CheW is a coupling protein of bacterial chemotaxis, and the version targeted here came from the Telluria group.

Target sequence: MANSTELNGPQAQAANATEVLAFRLGNEEFGIDIQAVRELRGYSAVTQLAEAPAYLKGVINLRGVIVPIVDLRIKLGIGNGVYNEFTVVVVLALSEQQVGIVVDSVSDVLSLTAEQVKAPPGGANFGNAYLTGIATLDQRMLQLADLSQLLSDITAPAKLPMAA

Starting minibinder, 88 residues: QKEFLKLLREILKLKDPEEVFRKLSELFKKYNGKNSNESAEEQFELAKKKNEKGPPYSFNFPGGQVLQGKFSPKTFFRLMKHFAKKLQ

Here is the predicted structure of the unmutated complex.
Amino acid sequence: MANSTELNGPQAQAANATEVLAFRLGNEEFGIDIQAVRELRGYSAVTQLAEAPAYLKGVINLRGVIVPIVDLRIKLGIGNGVYNEFTVVVVLALSEQQVGIVVDSVSDVLSLTAEQVKAPPGGANFGNAYLTGIATLDQRMLQLADLSQLLSDITAPAKLPMAA
Amino acid sequence: QKEFLKLLREILKLKDPEEVFRKLSELFKKYNGKNSNESAEEQFELAKKKNEKGPPYSFNFPGGQVLQGKFSPKTFFRLMKHFAKKLQ
């Protein structure tokens, strides 16, 4: 995506459809790049870590790889962390790490055109650095999220990716 | 294991979502399933009769990855297509 910074008229956003995994946190709906999604699991017990932030529920062992489990509802302050049969752990591959995120439910897989995605409202500068866009689909509005921004504090202890 | 993914991709080329789901259920049972009556297949038929979002799905791929959760049939089909591409 080396050309994403070019300003060539009306195609400032991606012209091709972008596939996103849509999921819910409380009454809000979010979208993330589906290419990072490795598997979807039901929520189950995790191995807790002492002195971890509340949103870092713990770790699980997936086929020999230790995967941290982050409850996005707690991290973003949406809802109360209740889990049930709809609760999903979305296992993500980010660079060379895996992270699981807990969401209230997975609602859709969507192919978004550039026309469906708009810049965040002017107020999006108020602290939602992870928000890359707003997708509108008829009667739905998805907050598009940058996984690197959402999970930057989880990957930082092992490596500071942008120290340069 | 490569045979599994080849068959999976062929099933996903079919156009009828119900036929696709039925064949996927058979494929996963053949390659990964115990002979078990539990499952998304039975719940899918019940949910469909009730016109509900869909049953709980639980599909285990040969490499150990899972597609598990409660989704609409359309969402499940799209997820399965994604994983069929990803697991080569």
């Amino acid at each position: 995506m080396a050309n994403s910074t070019e300003l060539n008229g009306p195609q400032a956003q991606a012209a091709n459809a972008t596939e996103v995994l849509a999921f819910r946190l409380g009454n809000e709906e979010f979208g993330i790049d589906i290419q990072a999604v490795r598997e979807l699991r039901g929520y189950s017990a995790v191995t807790q870590l002492a002195e971890a932030p509340a949103y870092l529920k713990g770790v699980i062992n997936l086929r020999g790889v230790i995967v941290p489990i982050v409850d996005l509802r707690i991290k973003l302050g949406i809802g109360n962390g209740v889990y049930n049969e709809f609760t999903v752990v979305v296992v993500l591959a980010l660079s060379e790490q895996q992270v699981g995120i807990v969401v209230d439910s997975v609602s859709d897989v969507l192919s978004l055109t550039a026309e469906q995605v708009k810049a965040p409202p002017g107020g999006a500068n108020f602290g939602n650095a992870y928000l890359t866009g707003i997708a509108t689909l008829d009667q739905r509005m998805l907050q598009l999220a940058d996984l690197s921004q959402l999970l930057s504090d989880i990957t930082a202890p092992a490596k500071l990716p942008m120290a340069a | 294991q490569k045979e599994f993914l080849k068959l999976l991709r062929e099933i996903l080329k079919l156009k009828d979502p119900e036929e696709v789901f039925r064949k996927l259920s058979e494929l996963f049972k053949k390659y990964n399933g115990k002979n078990s009556n539990e499952s998304a297949e039975e719940q899918f038929e019940l949910a469909k009769k009730k016109n509900e979002k869909g049953p709980p799905y639980s599909f285990n791929f040969p490499g150990g990855q899972v597609l598990q959760g409660k989704f609409s049939p359309k969402t499940f089909f799209r997820l399965m297509k994604h994983f069929a591409k990803k697991l080569q």

The site centred on the CheW strand from Arg38 to Gly42 and the nearby nonpolar side chains of Ile34, Val106 and Val109. The binder paired its second strand with CheW Leu40 and laid its fourth helix alongside. All structures and binding effects described here are a model's plausible estimates, and none was measured. Each step applied swaps to the best binder so far, called the reference.

## Step 1: Q65V+P73L

Binder Gln65, in the second strand, rested against CheW Glu39, while Pro73 in the fourth helix had no lasting target contact. What Q65V+P73L did, basically, was boost predicted binding, and it became the reference. Val65 only grazed the target and Leu73 stayed clear. Binder Lys53 gained contact with CheW Phe86, while Phe71 and Phe83 lost CheW Leu40 and Val37, respectively. These shifts did not readily explain the gain.

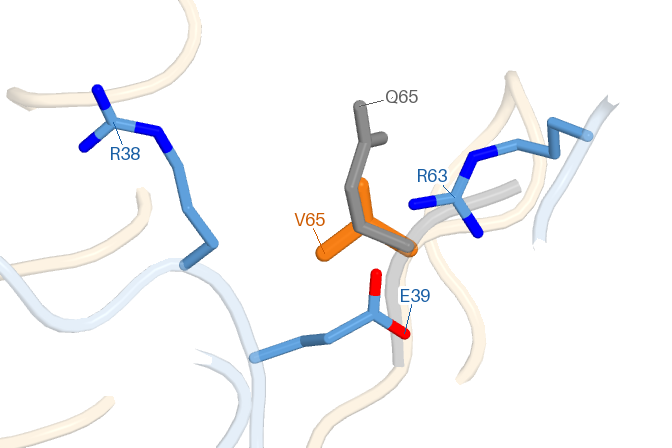
Q65V beside CheW Arg38, Glu39 and Arg63, with the old side chain gray, the new one orange and target residues blue. The close-ups each come from a single predicted structure, whose polar contacts are dashed; a bond that most other predictions lack is treated as absent in the text.

## Step 2: G63E+G64A+F83L

Binder Gly63, in a loop, brushed CheW Arg63, to which the Gly64 backbone was hydrogen-bonded. Helical Phe83 lay against CheW Arg38 and Glu39. The variant, modelled against the target, showed a large loss in affinity. No reliable binding geometry emerged. The glycines may have allowed a backbone shape that other residues resist, but no swap was tested alone.

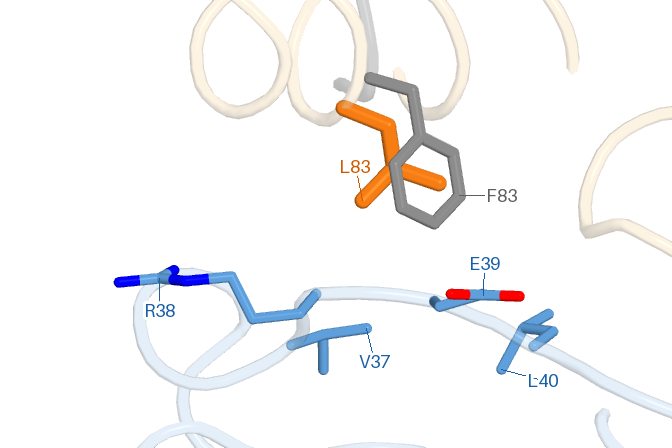
F83L with CheW Val37, Arg38, Glu39 and Leu40.

## Step 3: K70P+T75V+H82R

Binder loop residue Lys70 touched CheW Glu85 and Phe86. In the fourth helix, Thr75 hydrogen-bonded to the target backbone at Ser107, and His82 did so at Ile34 and Val37. As a result of K70P+T75V+H82R, much predicted affinity was lost. Pro70 kept only CheW Phe86, Val75 made glancing contacts, and Arg82 reached CheW Glu19 and Ser111. The new salt bridge with Glu19 apparently could not offset the lost bonds to the backbone.

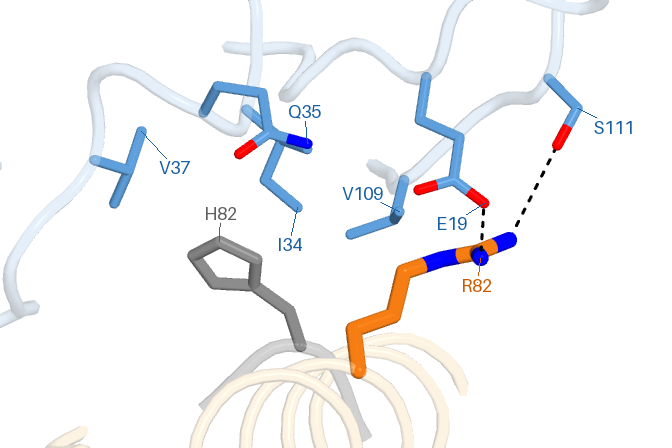
H82R among CheW Glu19, Ile34, Val37 and Ser111.

## Step 4: K53N+Q68E

Binder Lys53 leaned from a loop onto CheW Phe86, while strand residue Gln68 touched CheW Arg41 and hydrogen-bonded to the target backbone at Leu40 and Gly42. Our calculations indicated that K53N+Q68E disfavored complex formation. Glu68 preserved the glutamine's contacts, whereas Asn53 let go of the target. The shorter side chain may have altered its loop, though the cause remained uncertain.

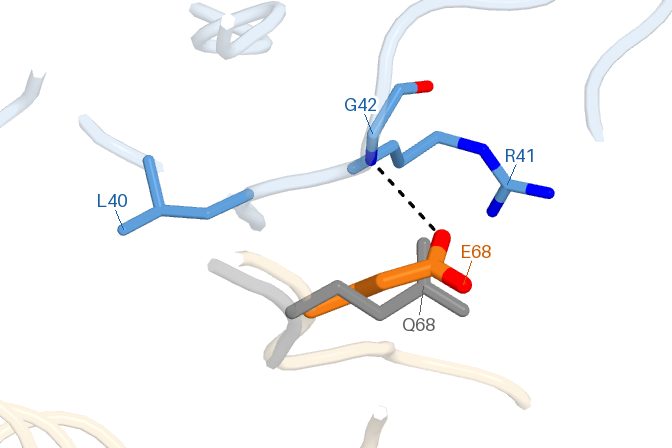
Q68E alongside CheW Leu40, Arg41 and Gly42.

## Step 5: L79N+K85V

In the binder's fourth helix, Leu79 sat against CheW Leu40 and Val109, and Lys85 skimmed CheW Glu19. For L79N+K85V, the predicted binding verdict was strongly unfavorable. The variant could not be placed with confidence. A polar amide facing two nonpolar side chains was the likelier problem, since it would shed water without gaining good hydrogen-bond partners.

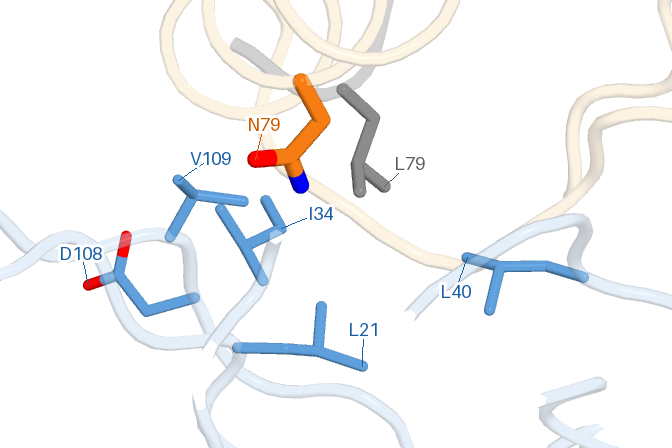
L79N laid onto the reference pose, near CheW Leu21, Ile34, Leu40 and Val109.

## Step 6: F59L+K70V

Phe59, in the binder's first strand, had no regular target partner, while Lys70 met CheW Glu85 and Phe86. What F59L+K70V did was reduce predicted binding. Val70 retained only CheW Phe86, and Leu59 remained outside the interface. Removing the aromatic ring may have disturbed the binder's own packing, which target contacts would not reveal.

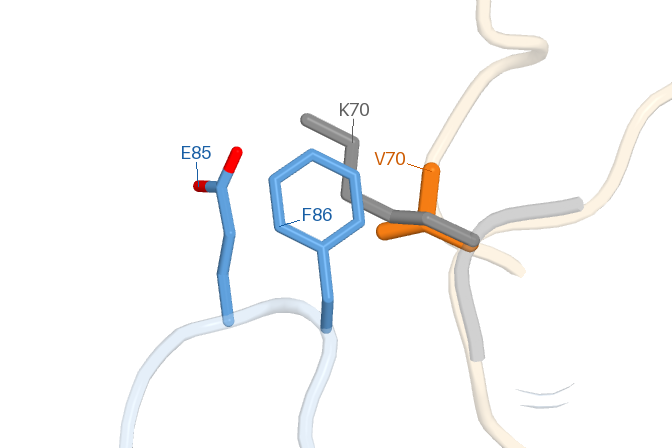
K70V next to CheW Glu85 and Phe86.

## Step 7: G64Q+L79M

Binder Gly64 bonded through its backbone to CheW Arg63, and Leu79 covered CheW Leu40 and Val109. Assessed against the target, G64Q+L79M suffered a large loss in computed affinity. There was no trustworthy pose to inspect. Methionine preserved nonpolar character, so its different shape, the loss of glycine's flexibility, or both may have been responsible.

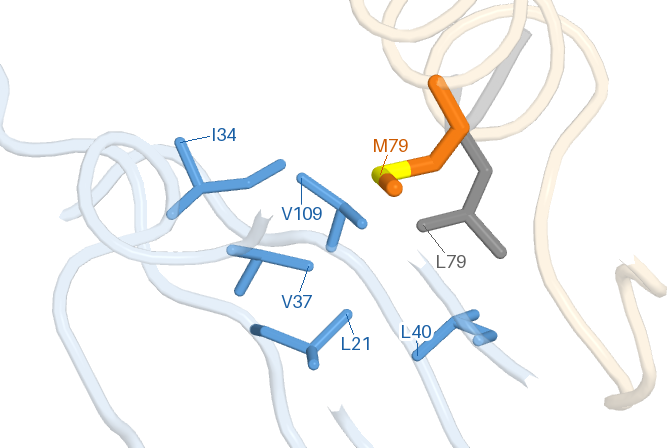
L79M with CheW Leu21, Ile34, Val37, Leu40 and Val109.

## Step 8: V66A+R78F

The backbone of binder Val66 hydrogen-bonded to CheW Glu39 and Leu40. Helical Arg78 formed a salt bridge with CheW Asp108 and bonded to the target backbone at Val109. As a result of V66A+R78F, predicted affinity fell. Ala66 kept the strand bonds. Phe78 lay against CheW Glu19, Ile34 and Val109 but made neither polar link, and binder Thr75 lost its bond to CheW Ser107. The added packing was probably a poor substitute for these interactions.

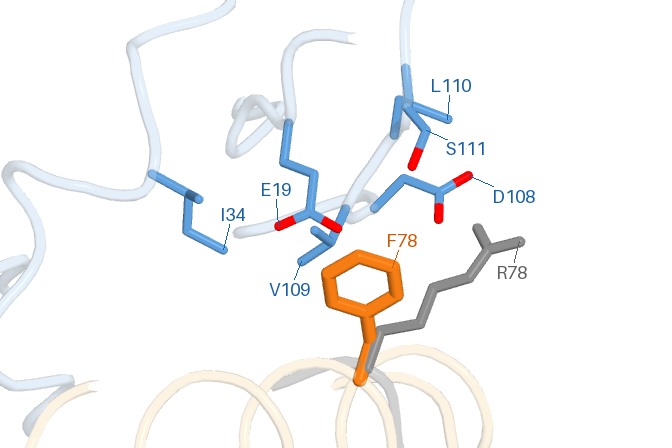
R78F among CheW Glu19, Ile34, Asp108 and Val109.

## Step 9: Q68E+R78K+K86L

Binder Gln68 lay along CheW Leu40 to Gly42, Arg78 paired with CheW Asp108, and Lys86, near the helix end, bonded to the backbone of CheW Gln35. Our calculations indicated that Q68E+R78K+K86L favored complex formation, and all three swaps were carried into the new reference.

Glu68 and Lys78 preserved their predecessors' contacts, Leu86 settled against CheW Arg38, and binder Lys70 gained a salt bridge with CheW Glu85. The leucine's packing or an acid near CheW Arg41 may have helped. However, Q68E had also been part of the loss in step 4, and no single swap could be credited.

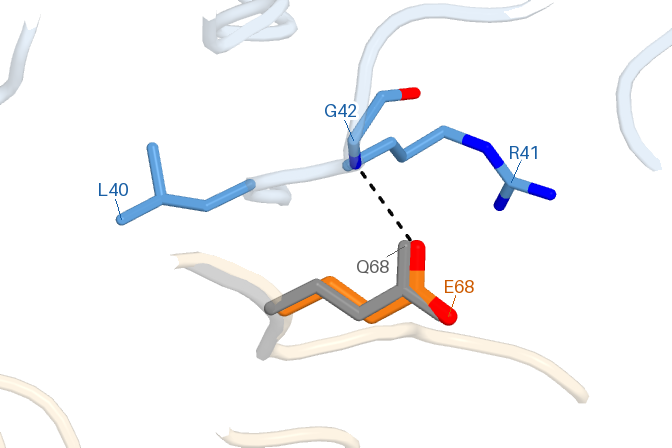
Q68E beside CheW Leu40, Arg41 and Gly42.

## Step 10: K53E+K70V

Both binder lysines touched CheW Phe86, and Lys70 now also paired with CheW Glu85. For K53E+K70V, the predicted verdict was roughly neutral, and the reference was retained. Glu53 scarcely reached the target's Phe86, while Val70 stayed on that ring without the salt bridge. Neither positive charge seemed essential in this background.

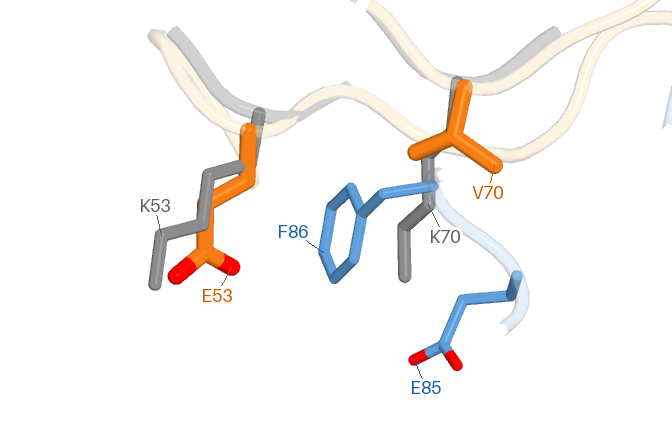
K70V and K53E with CheW Glu85 and Phe86.

## Step 11: L5N+M80A

Neither Leu5 in the binder's first helix nor Met80 in its fourth consistently touched CheW. What L5N+M80A did, in the model, was weaken binding. Asn5 and Ala80 had no steady target partners either, so the interface offered no explanation. Losing two sizeable nonpolar side chains may have loosened the binder's fold.

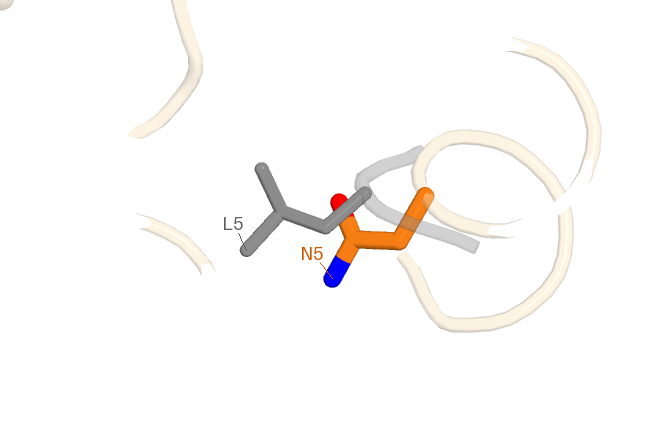
L5N, with no target residue near enough to be drawn.

## Step 12: K49S+K70V

Lys49 in the binder's third helix made no persistent target contact, whereas Lys70 bridged to CheW Glu85 and touched its neighbor Phe86. Variant K49S+K70V, modelled against the target, showed about the same affinity and was not adopted. Ser49 stayed off the interface, and Val70 contacted both target residues. The salt bridge again looked dispensable, which cast suspicion on F59L in step 6, although the reference had since changed.

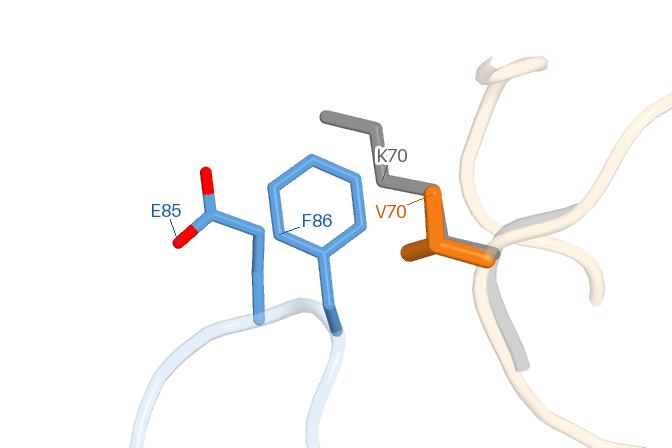
K70V beside CheW Glu85 and Phe86.

## Step 13: G63D+H82N

Binder Gly63 lightly touched CheW Arg63, and His82 bonded to the target backbone at Ile34 and Val37. As a result of G63D+H82N, computed affinity was lost. Asp63 formed no salt bridge with the arginine. Asn82 still touched CheW Ile34 but made neither hydrogen bond, and binder Leu86 slipped off CheW Arg38. Asparagine, like arginine before it, apparently could not reproduce the geometry of the histidine ring.

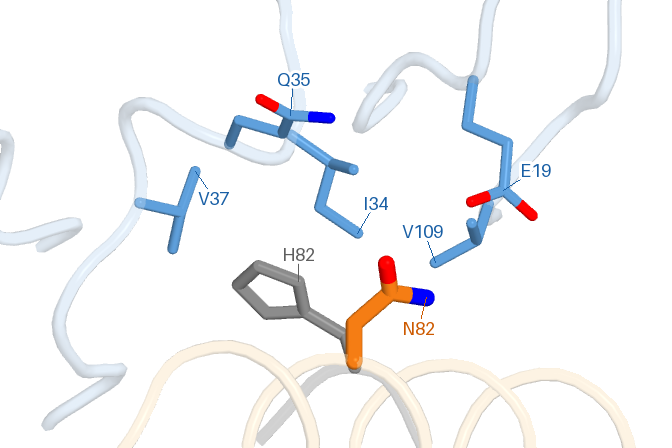
H82N near CheW Ile34, Gln35 and Val37.

## Step 14: K70P+T75V+H82R

The swaps of step 3 recurred on the newer reference. Here binder Lys70 engaged CheW Glu85 and Phe86, Thr75 simply rested on CheW Asp108, and His82 held its two bonds to the target backbone. Our calculations indicated that the trio strongly disfavored complex formation. Pro70 lost the salt bridge, while Val75 kept the threonine's contact. Arg82 traded the histidine's bonds for one to CheW Gln35 and came close to CheW Arg38. The lost histidine bonds, common to both attempts, were a plausible cause, perhaps compounded by charge repulsion or proline's rigidity.

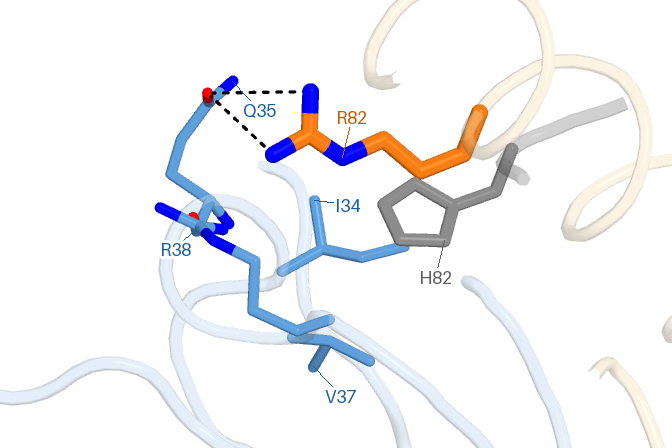
H82R with CheW Ile34, Gln35, Val37 and Arg38.

## Step 15: G64Q+E68D

In the binder's second strand, Gly64 bonded to CheW Arg63, and Glu68 lay on CheW Arg41 while bonding to the backbone on either side. For G64Q+E68D, the computed binding verdict was heavily unfavorable. The hydrogen bonds survived, but the shorter Asp68 no longer rested on the target's Arg41. Strain at binder position 64 may also have contributed, since every variant replacing that glycine had fared very badly.

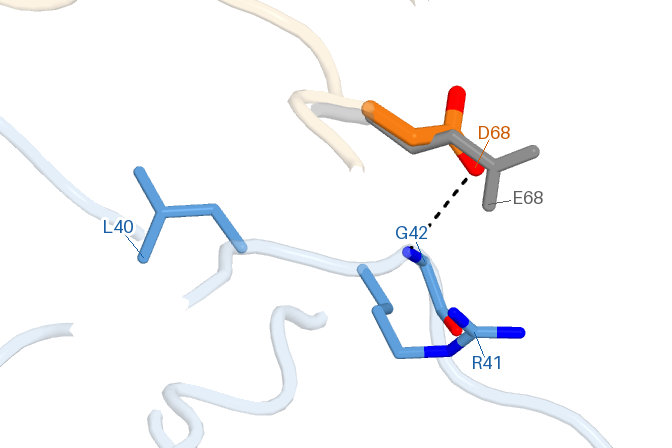
E68D alongside CheW Leu40, Arg41 and Gly42.

## Step 16: N32I+N37A+F83L

Binder Asn32, in the second helix, and Asn37, in a loop, lacked stable target contacts, while Phe83 spanned CheW Arg38 and Glu39. What N32I+N37A+F83L did was lower expected binding. Ile32 and Ala37 gained no partners, and Leu83 kept only CheW Arg38. Leucine probably covered this surface less well than the broad ring, though the other swaps could have affected the fold.

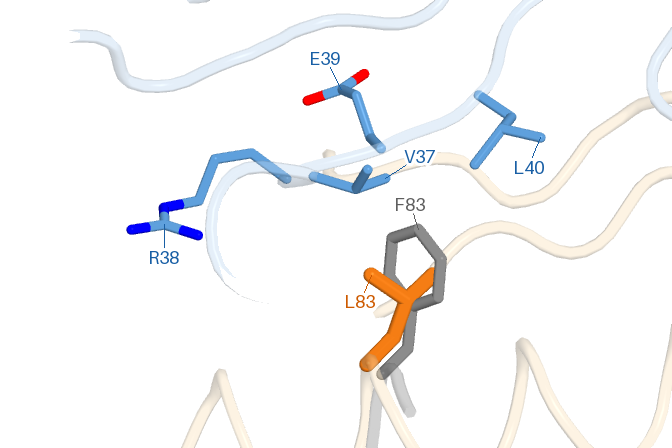
F83L beside CheW Val37, Arg38, Glu39 and Leu40.

## Step 17: K78L+L79E

Binder Lys78 paired with CheW Asp108 and bonded to the target backbone at Val109, while Leu79 nestled against CheW Leu40 and Val109. Variant K78L+L79E, set against the target, showed a large predicted loss in affinity. No dependable arrangement was found. The swaps presumably removed a salt bridge while pressing a negative charge against a nonpolar patch.

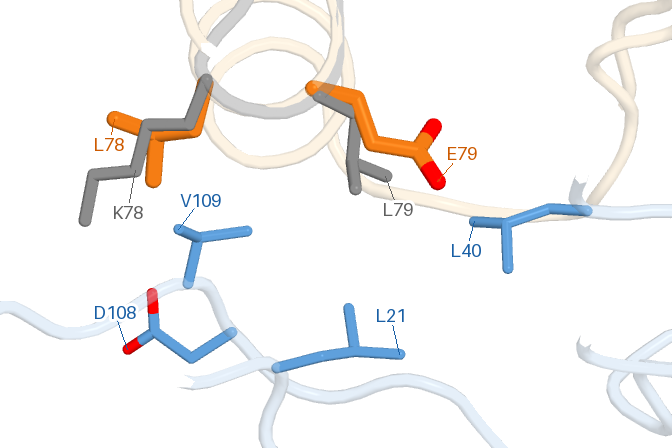
K78L and L79E laid onto the reference pose, with CheW Leu21, Leu40, Asp108 and Val109.

## The resulting design

The best design was the one from step 9, carrying Q65V+Q68E+P73L+R78K+K86L. It was predicted to bind better than the start, with a confidently modelled interface.

Final sequence: QKEFLKLLREILKLKDPEEVFRKLSELFKKYNGKNSNESAEEQFELAKKKNEKGPPYSFNFPGGVVLEGKFSLKTFFKLMKHFAKLLQ

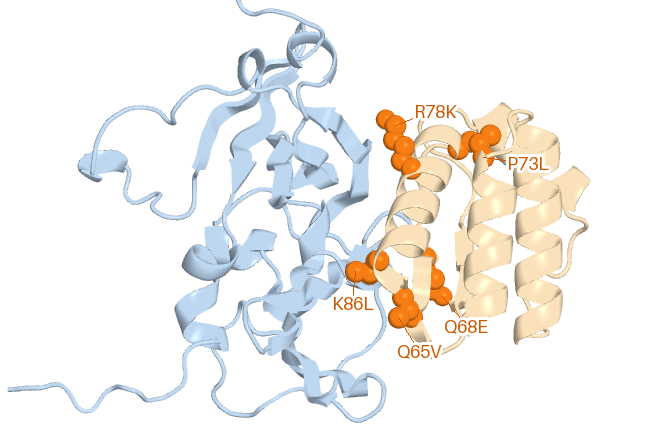
The final complex, with CheW pale blue, the binder pale orange and side chains that differ from the start as orange spheres.

Because swaps always came in groups, preferences at single positions remained inferences. The predictions favored a binder strand paired with CheW Leu40 through the backbones of positions 66 and 68. They preferred glycine at binder position 64 and, at 68, a side chain long enough to lie along CheW Arg41, such as glutamate or glutamine.

On the binder's fourth helix, they favored a positive charge at 78 for CheW Asp108, leucine at 79 for CheW Leu40 and Val109, histidine at 82 for the target backbone at Ile34 and Val37, and phenylalanine at 83 over CheW Arg38 and Glu39. Valine at 65 and leucines at 73 and 86 accompanied the predicted gains, while the binder's lysines at 49, 53 and 70 could be replaced in some combinations without evident cost.

The predictions argued against polar or charged residues at binder position 79, and even methionine there belonged to a large loss. They also discouraged replacing the binder's Gly64 or His82, removing the charge at 78, placing proline at 70, and trimming nonpolar residues such as Leu5, Phe59 and Met80, which probably supported the fold that presented strand and helix to CheW.